# Reshaping a minibinder against N-alpha-acetyltransferase 40

The surface in question belongs to N-alpha-acetyltransferase 40 from Ostreococcus. It takes in a beta strand, the loops at either end, a neighboring helix and the start of the chain. The binder is a 63-residue miniprotein.

Target sequence: MSTSDRDWCFEVTEANMRAAYERTWGWDATEKRRELNNGAARFVLVRSRESGRPVAFVHFRFEREDEDVDNPVGYVYELQCEAAHQRRALGETLVRTVETVSKKLGMEAVVLTVLKTNVGAYEFYTKKMGYVVDELSPDESVDEGSSHYLILSKRLA

Starting binder: MKRRRRTISIKITRATDGGIILEIEVNDNTYSFDLDIDDEDSEDALIEKIAEFFEELEEKYFR

Predicted complex (target, then binder):
Amino acid sequence: MSTSDRDWCFEVTEANMRAAYERTWGWDATEKRRELNNGAARFVLVRSRESGRPVAFVHFRFEREDEDVDNPVGYVYELQCEAAHQRRALGETLVRTVETVSKKLGMEAVVLTVLKTNVGAYEFYTKKMGYVVDELSPDESVDEGSSHYLILSKRLA
Amino acid sequence: MKRRRRTISIKITRATDGGIILEIEVNDNTYSFDLDIDDEDSEDALIEKIAEFFEELEEKYFR
């Protein structure tokens, strides 16, 4: 990705997520930029043909779900859509793309982390995209609500 | 000996007239395709084509 495209991915992530991060585990702009520049990162970027500007992206990687198990997964690190384009179902298209790529490459699942306070994302993945709370998710009954996140997954048949 | 940064990115440009530009970036090289896809069946075809490119690029550059 070009430097300007990477900057846009950071900016839309900051615009959409900074406040939520500040309320949970903190916002670290340097670390977020480093994450987006990682050599393992894979991207699908959607542009407006009319403006030539980006409007949505997904950042995903191929990882092991558990370091002790050879259990390869597609891991969604960020999925962001510019506010003006959120009604165009771009999120669904991007997630379906990650699922199809992951399945072709032999991944067993698509996995992601969602903030508990991000109800919109939780409902999108669980109600629209068929994701479930993953078994590696923090256990609320043991953790007493100390974790800020859930792990969601969808197995790829 | 030097570790090479491995990046694969696909850029989809969707126009209000239904035209789609698919851009594929491998490392510092960009490849562009203009796809004439304008309905829901075409979206499934686009996703499959993107997945085929990822599979080929991963095998070529990251195996």

All structures and changes in binding here are computational predictions, unconfirmed by measurement. Each mutant is compared with its parent, the best design up to that point.

## 1. What does E58R do in the binder's helix?

Result: It is predicted to bind more weakly. Neither version docks reliably, so contacts cannot explain the effect of this charge reversal. The parent stays.

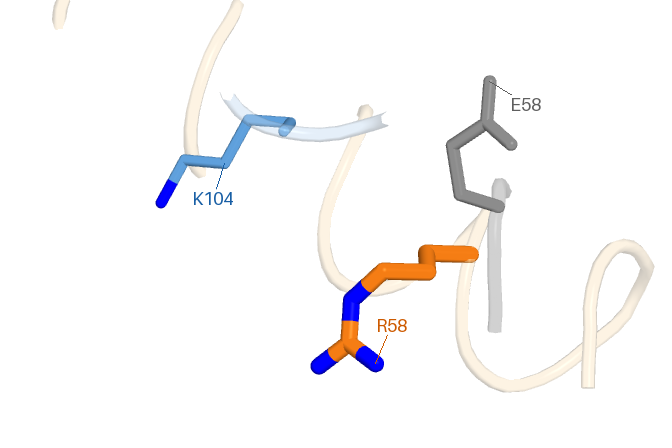
E58R near target Lys104, with the parent laid onto the mutant's pose; in close-ups, old side chains are gray, new ones orange and target residues blue. Dashes in these pictures mark polar contacts in a single prediction; only those that persist from model to model count as bonds in the text.

## 2. What about A51D, in the same helix?

Result: This mutant is also predicted to bind more weakly and is dropped. A carboxylate replaces a small methyl group, but no trustworthy pose shows what it meets.

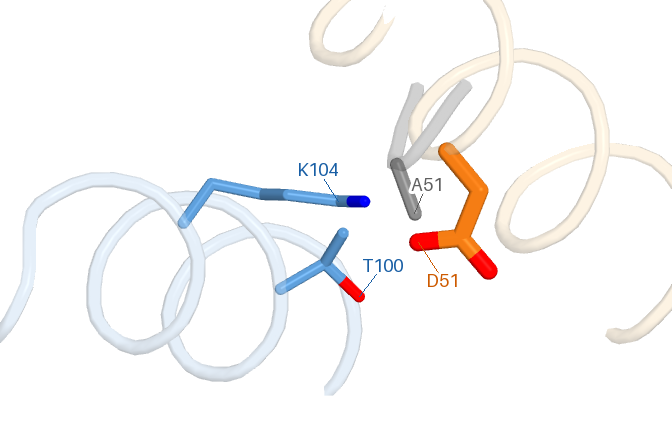
A51D near target Thr100 and Lys104, with the parent laid onto the mutant's pose.

## 3. How does T16V/A51S/E52D fare?

Result: Predicted binding is weaker, so the parent stays. One replacement sits in a loop and two in the helix, and the docking is still too uncertain to explain their effect.

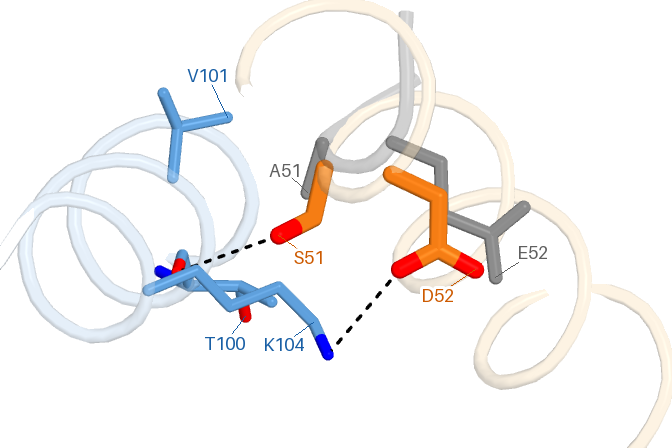
A51S/E52D near target Thr100, Val101 and Lys104.

## 4. What comes of E23S/E43R/E55I?

Result: It is predicted to bind about as tightly as the parent, which is kept. Removing three acids from the second strand and helix leaves the pose unresolved.

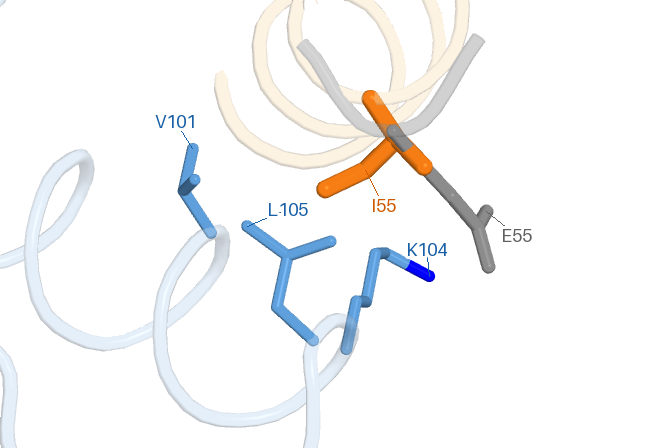
E55I near target Val101, Lys104 and Leu105.

## 5. What does K11I do in the first strand?

Result: It is predicted to bind more tightly and becomes the parent. A credible pose now emerges, with binder Ile11 resting against target Leu45 and Arg47.

Isoleucine favors strands and can cover both a leucine and the hydrocarbon stem of an arginine. Lysine would probably bring like charges together here.

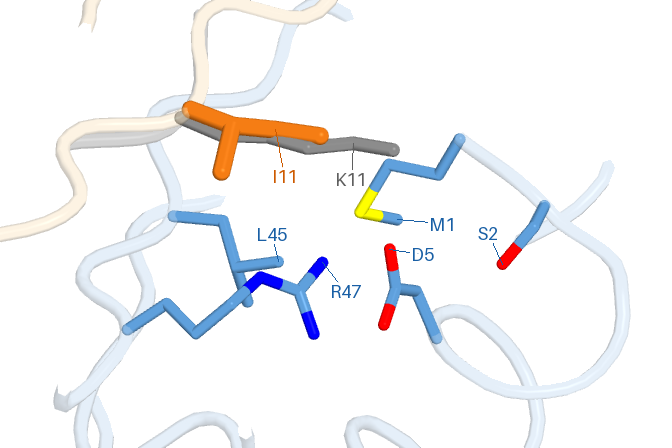
K11I with target Leu45, Arg47 and nearby Met1, Ser2 and Asp5.

## 6. How about E25Q/I47H/E48Q?

Result: The mutant is predicted to bind more weakly and is discarded. In the parent, binder Ile47 lies against target Thr93, Arg96, Thr97 and Thr100. Binder Glu48 forms a salt bridge with target Lys104, and binder Glu25 hydrogen-bonds to the target's Met1 backbone.

The mutant has no dependable pose. Losing the nonpolar side chain or the charge pair could each contribute.

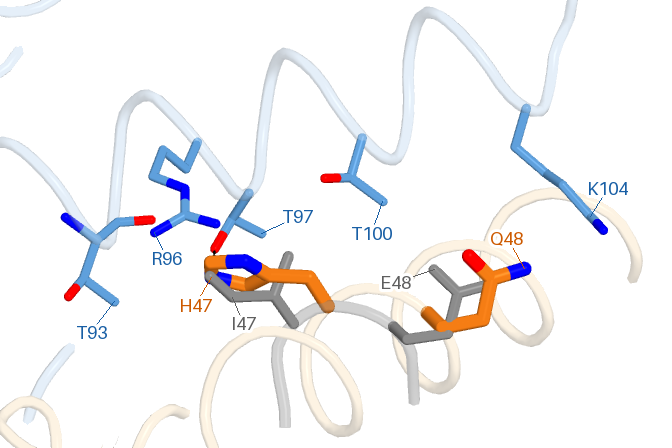
I47H/E48Q facing target Thr93, Arg96, Thr97, Thr100 and Lys104.

## 7. What happens with T7E/I47D/A51Y?

Result: Predicted binding is far weaker, and the parent stays. The parent's Thr7 touches target Phe43, while its Ala51 nestles among target Thr100, Val101 and Lys104.

Reliable docking disappears. Tyrosine may crowd the space that alanine fills, and aspartate is a poor substitute for the nonpolar surface of binder Ile47.

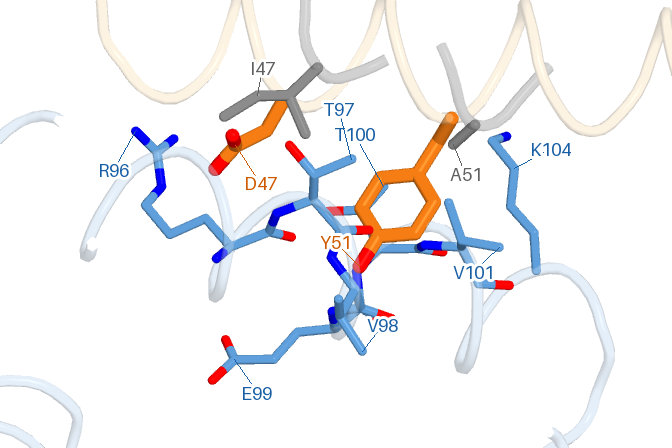
I47D/A51Y laid onto the parent's pose, along the target helix from Arg96 to Lys104.

## 8. Where does I10V/E55A/E58Q lead?

Result: This mutant is predicted to bind more tightly, and all three replacements carry forward. Binder Val10 keeps the backbone hydrogen bonds to target Phe43 and Leu45 and adds contact with Val44. Binder Ala55 touches target Lys104 as well as Leu105. Binder Gln58 trades a salt bridge with target Arg42 for a hydrogen bond, still leaning on the target's Phe62 and Leu105.

Elsewhere, binder Phe54 shifts from target Val44 to target Phe62. Shedding two charges beside a nonpolar patch may help, though no replacement is tested alone.

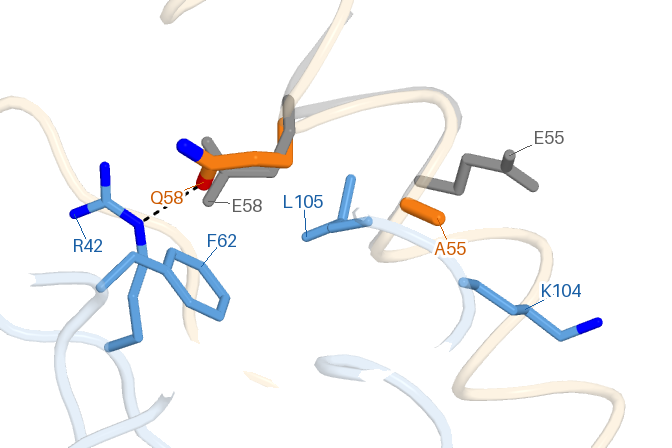
E55A/E58Q with target Arg42, Phe62, Lys104 and Leu105.

## 9. What follows from V10G/E25D/F62M?

Result: It is predicted to bind far more weakly and is dropped. The binder adopts a different pose, in which its Gly10 no longer pairs with the target strand and only grazes residues such as Leu79 and Gln80. Binder Asp25 gains a salt bridge to target Arg6, while binder Met62 loses the phenylalanine's contact with target Arg42.

Flexible glycine is a poor strand former, which may help explain the move.

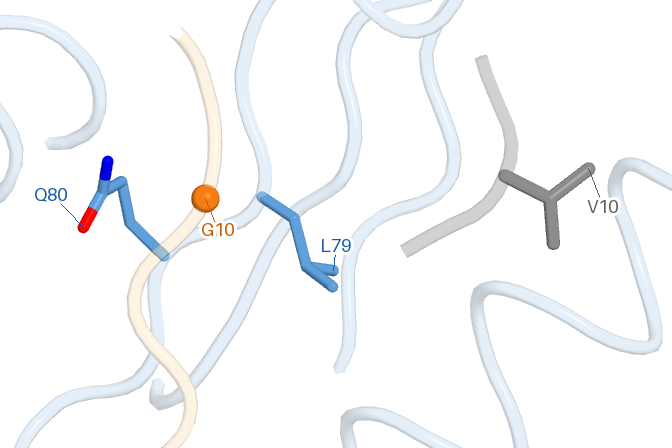
V10G near target Leu79 and Gln80, with the parent laid onto the mutant's pose.

## 10. How does I12N/A15E/A51T compare?

Result: Far weaker binding is predicted, so the parent stays. The parent's Ile12 covers target Val44 and Val46 while its backbone pairs with Leu45 and Arg47. Its Ala15 touches target Arg49.

The mutant lacks a credible pose. Asparagine probably suits the two valines poorly, and threonine may crowd the target helix.

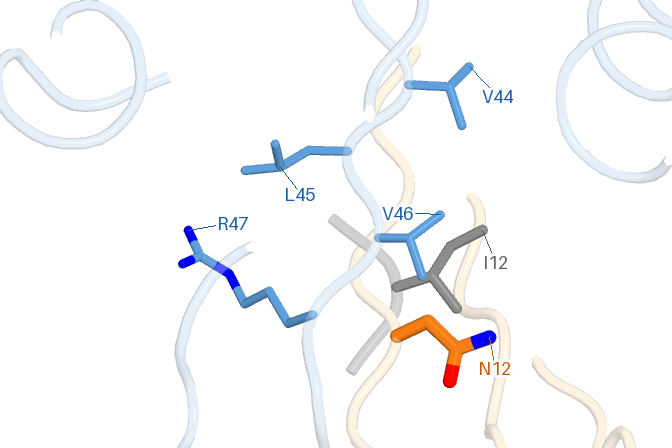
I12N beside the target strand from Val44 to Arg47.

## 11. And I8V/A15M/G19S?

Result: The mutant is predicted to bind more weakly and is set aside. Binder Ile8 leans on target Arg42 and pairs with the Phe43 backbone, whereas Val8 only brushes them. Binder Met15 keeps contact with target Arg49, but Ser19 loses glycine's faint touch there.

Binder Thr16 also loses its backbone hydrogen bond to target Glu50, suggesting that the strand loosens at both ends.

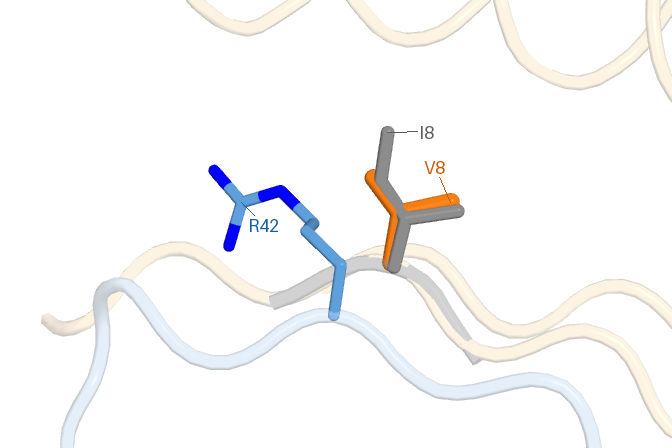
I8V beside target Arg42.

## 12. What is the effect of R3D/T7N/S9T?

Result: It is predicted to bind more tightly and becomes the parent. Binder Thr9 reaches target Phe43 in addition to Met1, which serine already touched. Binder Asn7 gives up a hydrogen bond to the target's Ala41 backbone, and binder position 3 has no lasting contact either way.

Threonine's extra methyl group and preference for strands may contribute, although its effect is not isolated.

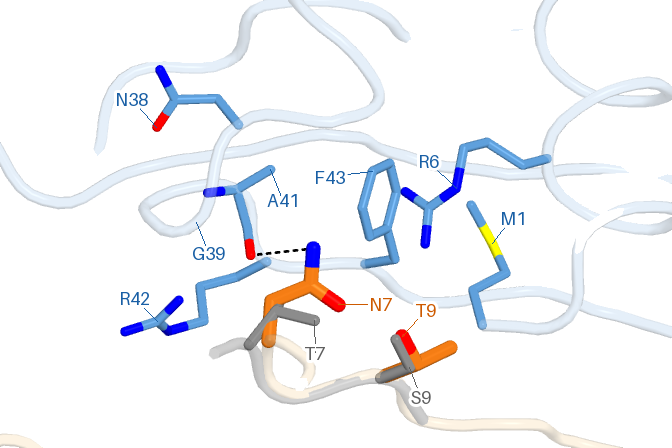
T7N/S9T among target residues including Met1, Ala41, Arg42 and Phe43.

## 13. What does I20V/I24F/E25L do in the second strand?

Result: Tighter binding is predicted, and all three replacements are kept. Binder positions 20 and 24 make no persistent target contact before or after. Binder Leu25 loses glutamate's hydrogen bond to target Met1, and binder Phe54 loses contact with target Leu105.

These contacts do not explain the gain, which might arise within the binder's own fold.

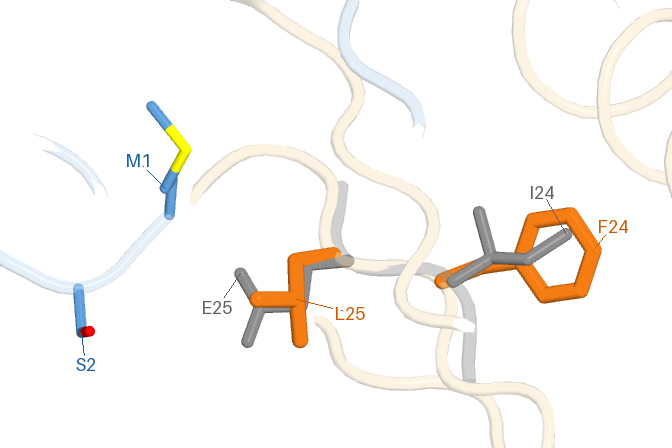
I24F/E25L near target Met1 and Ser2.

## 14. What about T9F/I12D/Q58V?

Result: This mutant is predicted to bind far more weakly, leaving the parent in place. No reliable pose remains. Binder Asp12 would put a charge against target Val44 and Val46, a likely cost. Binder Phe9 and Val58 also lack the side-chain groups that hydrogen-bond to target Met1 and Arg42, respectively.

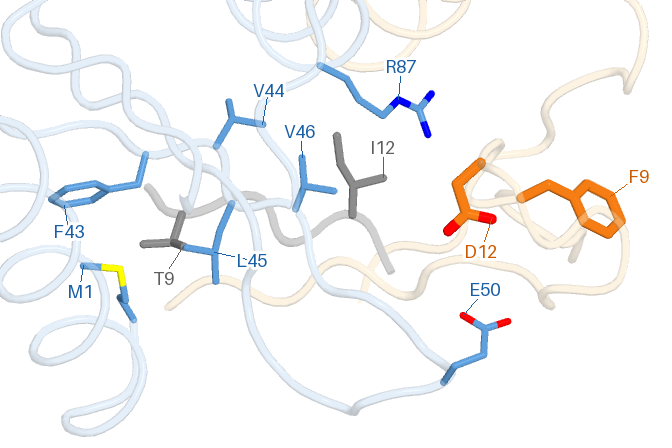
T9F/I12D laid onto the parent's pose, near target Met1, Phe43, Val44, Leu45 and Val46.

## 15. How does R5W/R6K/A55L fare?

Result: Predicted binding is weaker, and the mutant is dropped. Binder Trp5 takes over the backbone hydrogen bond to target Arg42 from position 6, where lysine now touches target Gly39. Binder Leu55 contacts target Lys104 and Leu105.

Meanwhile, binder Ile47, Phe54 and Gln58 lose interactions with target Thr93, Phe62 and Arg42, respectively. The bulkier leucine may nudge the helix, though the loop replacements could also be responsible.

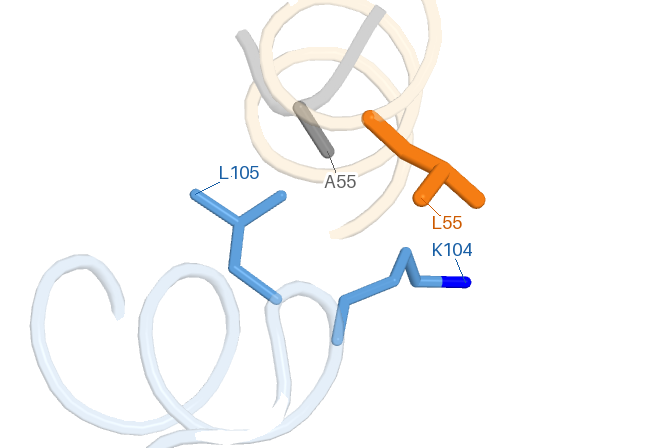
A55L against target Lys104 and Leu105.

## 16. What happens with V10T/I11E/E43D?

Result: It is predicted to bind far more weakly and is discarded. The docking becomes unreliable. Binder Thr10 and Glu11 would bring polar groups to target Val44 and Leu45, probably spoiling nonpolar contact along the strand. Binder Asp43 is also shorter than the glutamate that hydrogen-bonds to target Thr93.

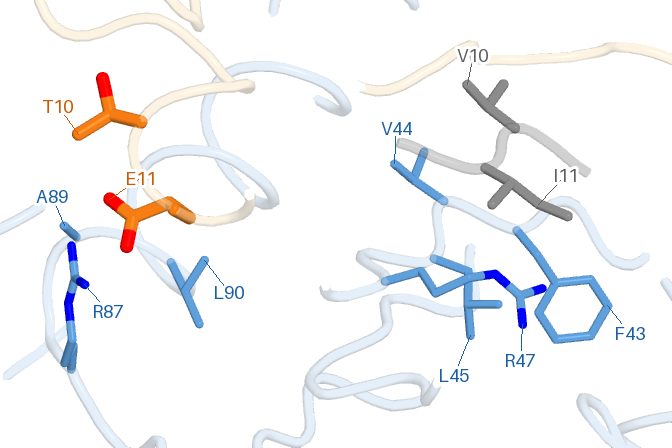
V10T/I11E laid onto the parent's pose, near target Phe43, Val44, Leu45 and Arg47.

## 17. What comes of I8F/R14V/E43L?

Result: Predicted binding is essentially unchanged, and the parent stays. Binder Phe8 preserves the contacts with target Arg42 and Phe43. Binder Val14 still pairs with target Arg47 and Arg49, since those bonds use the backbone. Binder Leu43 loses the hydrogen bond to target Thr93, which appears dispensable in this combination.

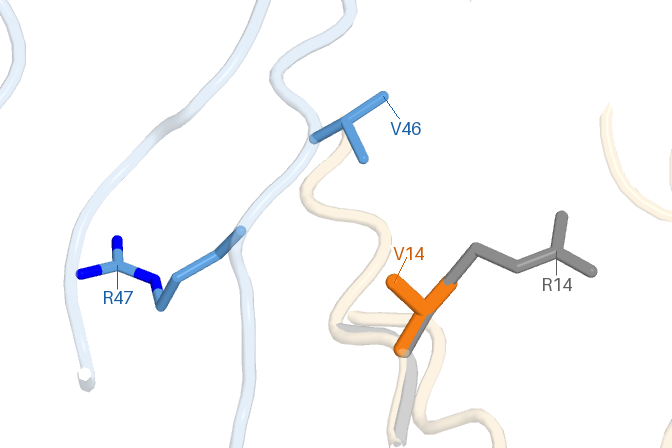
R14V beside target Val46 and Arg47.

## 18. How does R6H/T9I/I21L compare?

Result: It is predicted to bind about as tightly as the parent, which is kept. Binder Ile9 still covers target Met1 and Phe43 without threonine's hydrogen bond, so a branched shape may matter more than the hydroxyl. Binder His6 loses the backbone bond to target Arg42, and binder position 21 remains without steady contact.

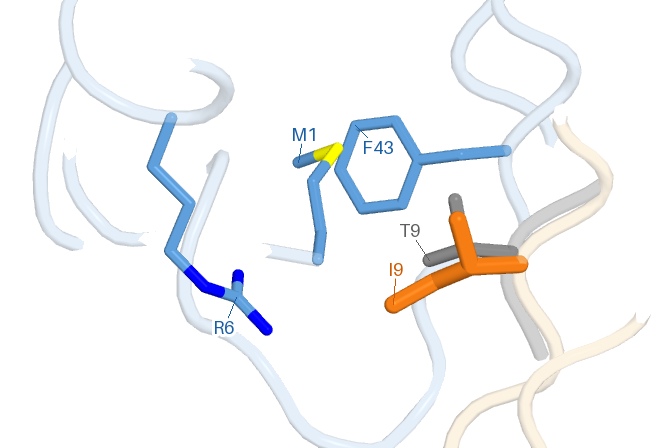
T9I with target Met1, Arg6 and Phe43.

## What this target wants

The best design is mutant 13, carrying R3D/T7N/S9T/I10V/K11I/I20V/I24F/E25L/E55A/E58Q. It has a confidently modelled interface and is predicted to bind far more tightly than the start.

Its sequence: MKDRRRNITVIITRATDGGVILEFLVNDNTYSFDLDIDDEDSEDALIEKIAEFFAELQEKYFR

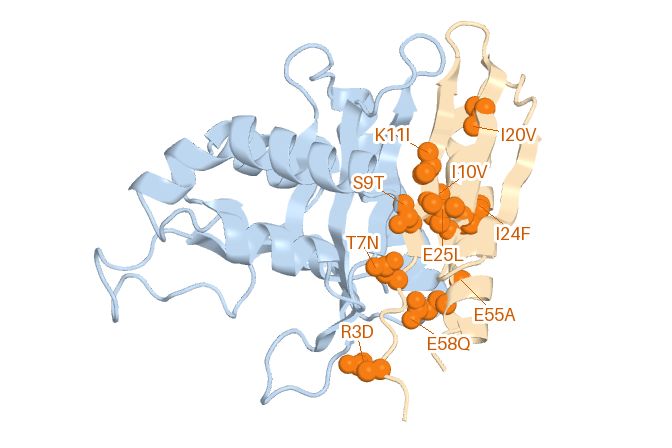
The final complex, with the target pale blue, the binder pale orange and side chains that differ from the start shown as orange spheres.

The predictions favor a binder strand, positions 8 to 14, whose backbone pairs with target Phe43, Leu45, Arg47 and Arg49. Isoleucine at binder position 11 has the clearest support, being the only gain from a single replacement. Grouped replacements point to isoleucine or phenylalanine at 8, threonine or isoleucine at 9, valine at 10 and isoleucine at 12.

In the binder's helix, the models favor Ile47 and small alanines at 51 and 55 against the target helix, with Phe54 covering target Phe60, Phe62 and Val101. Polar groups complete the surface: binder Asp44 pairs with target Arg96, Glu48 with Lys104, and Gln58 with Arg42.

The predictions argue against glycine or polar side chains at binder positions 10 to 12, polar residues at 47, and anything larger or more polar than alanine at 51. Most of these warnings come from combined replacements, so each individual cost remains an inference.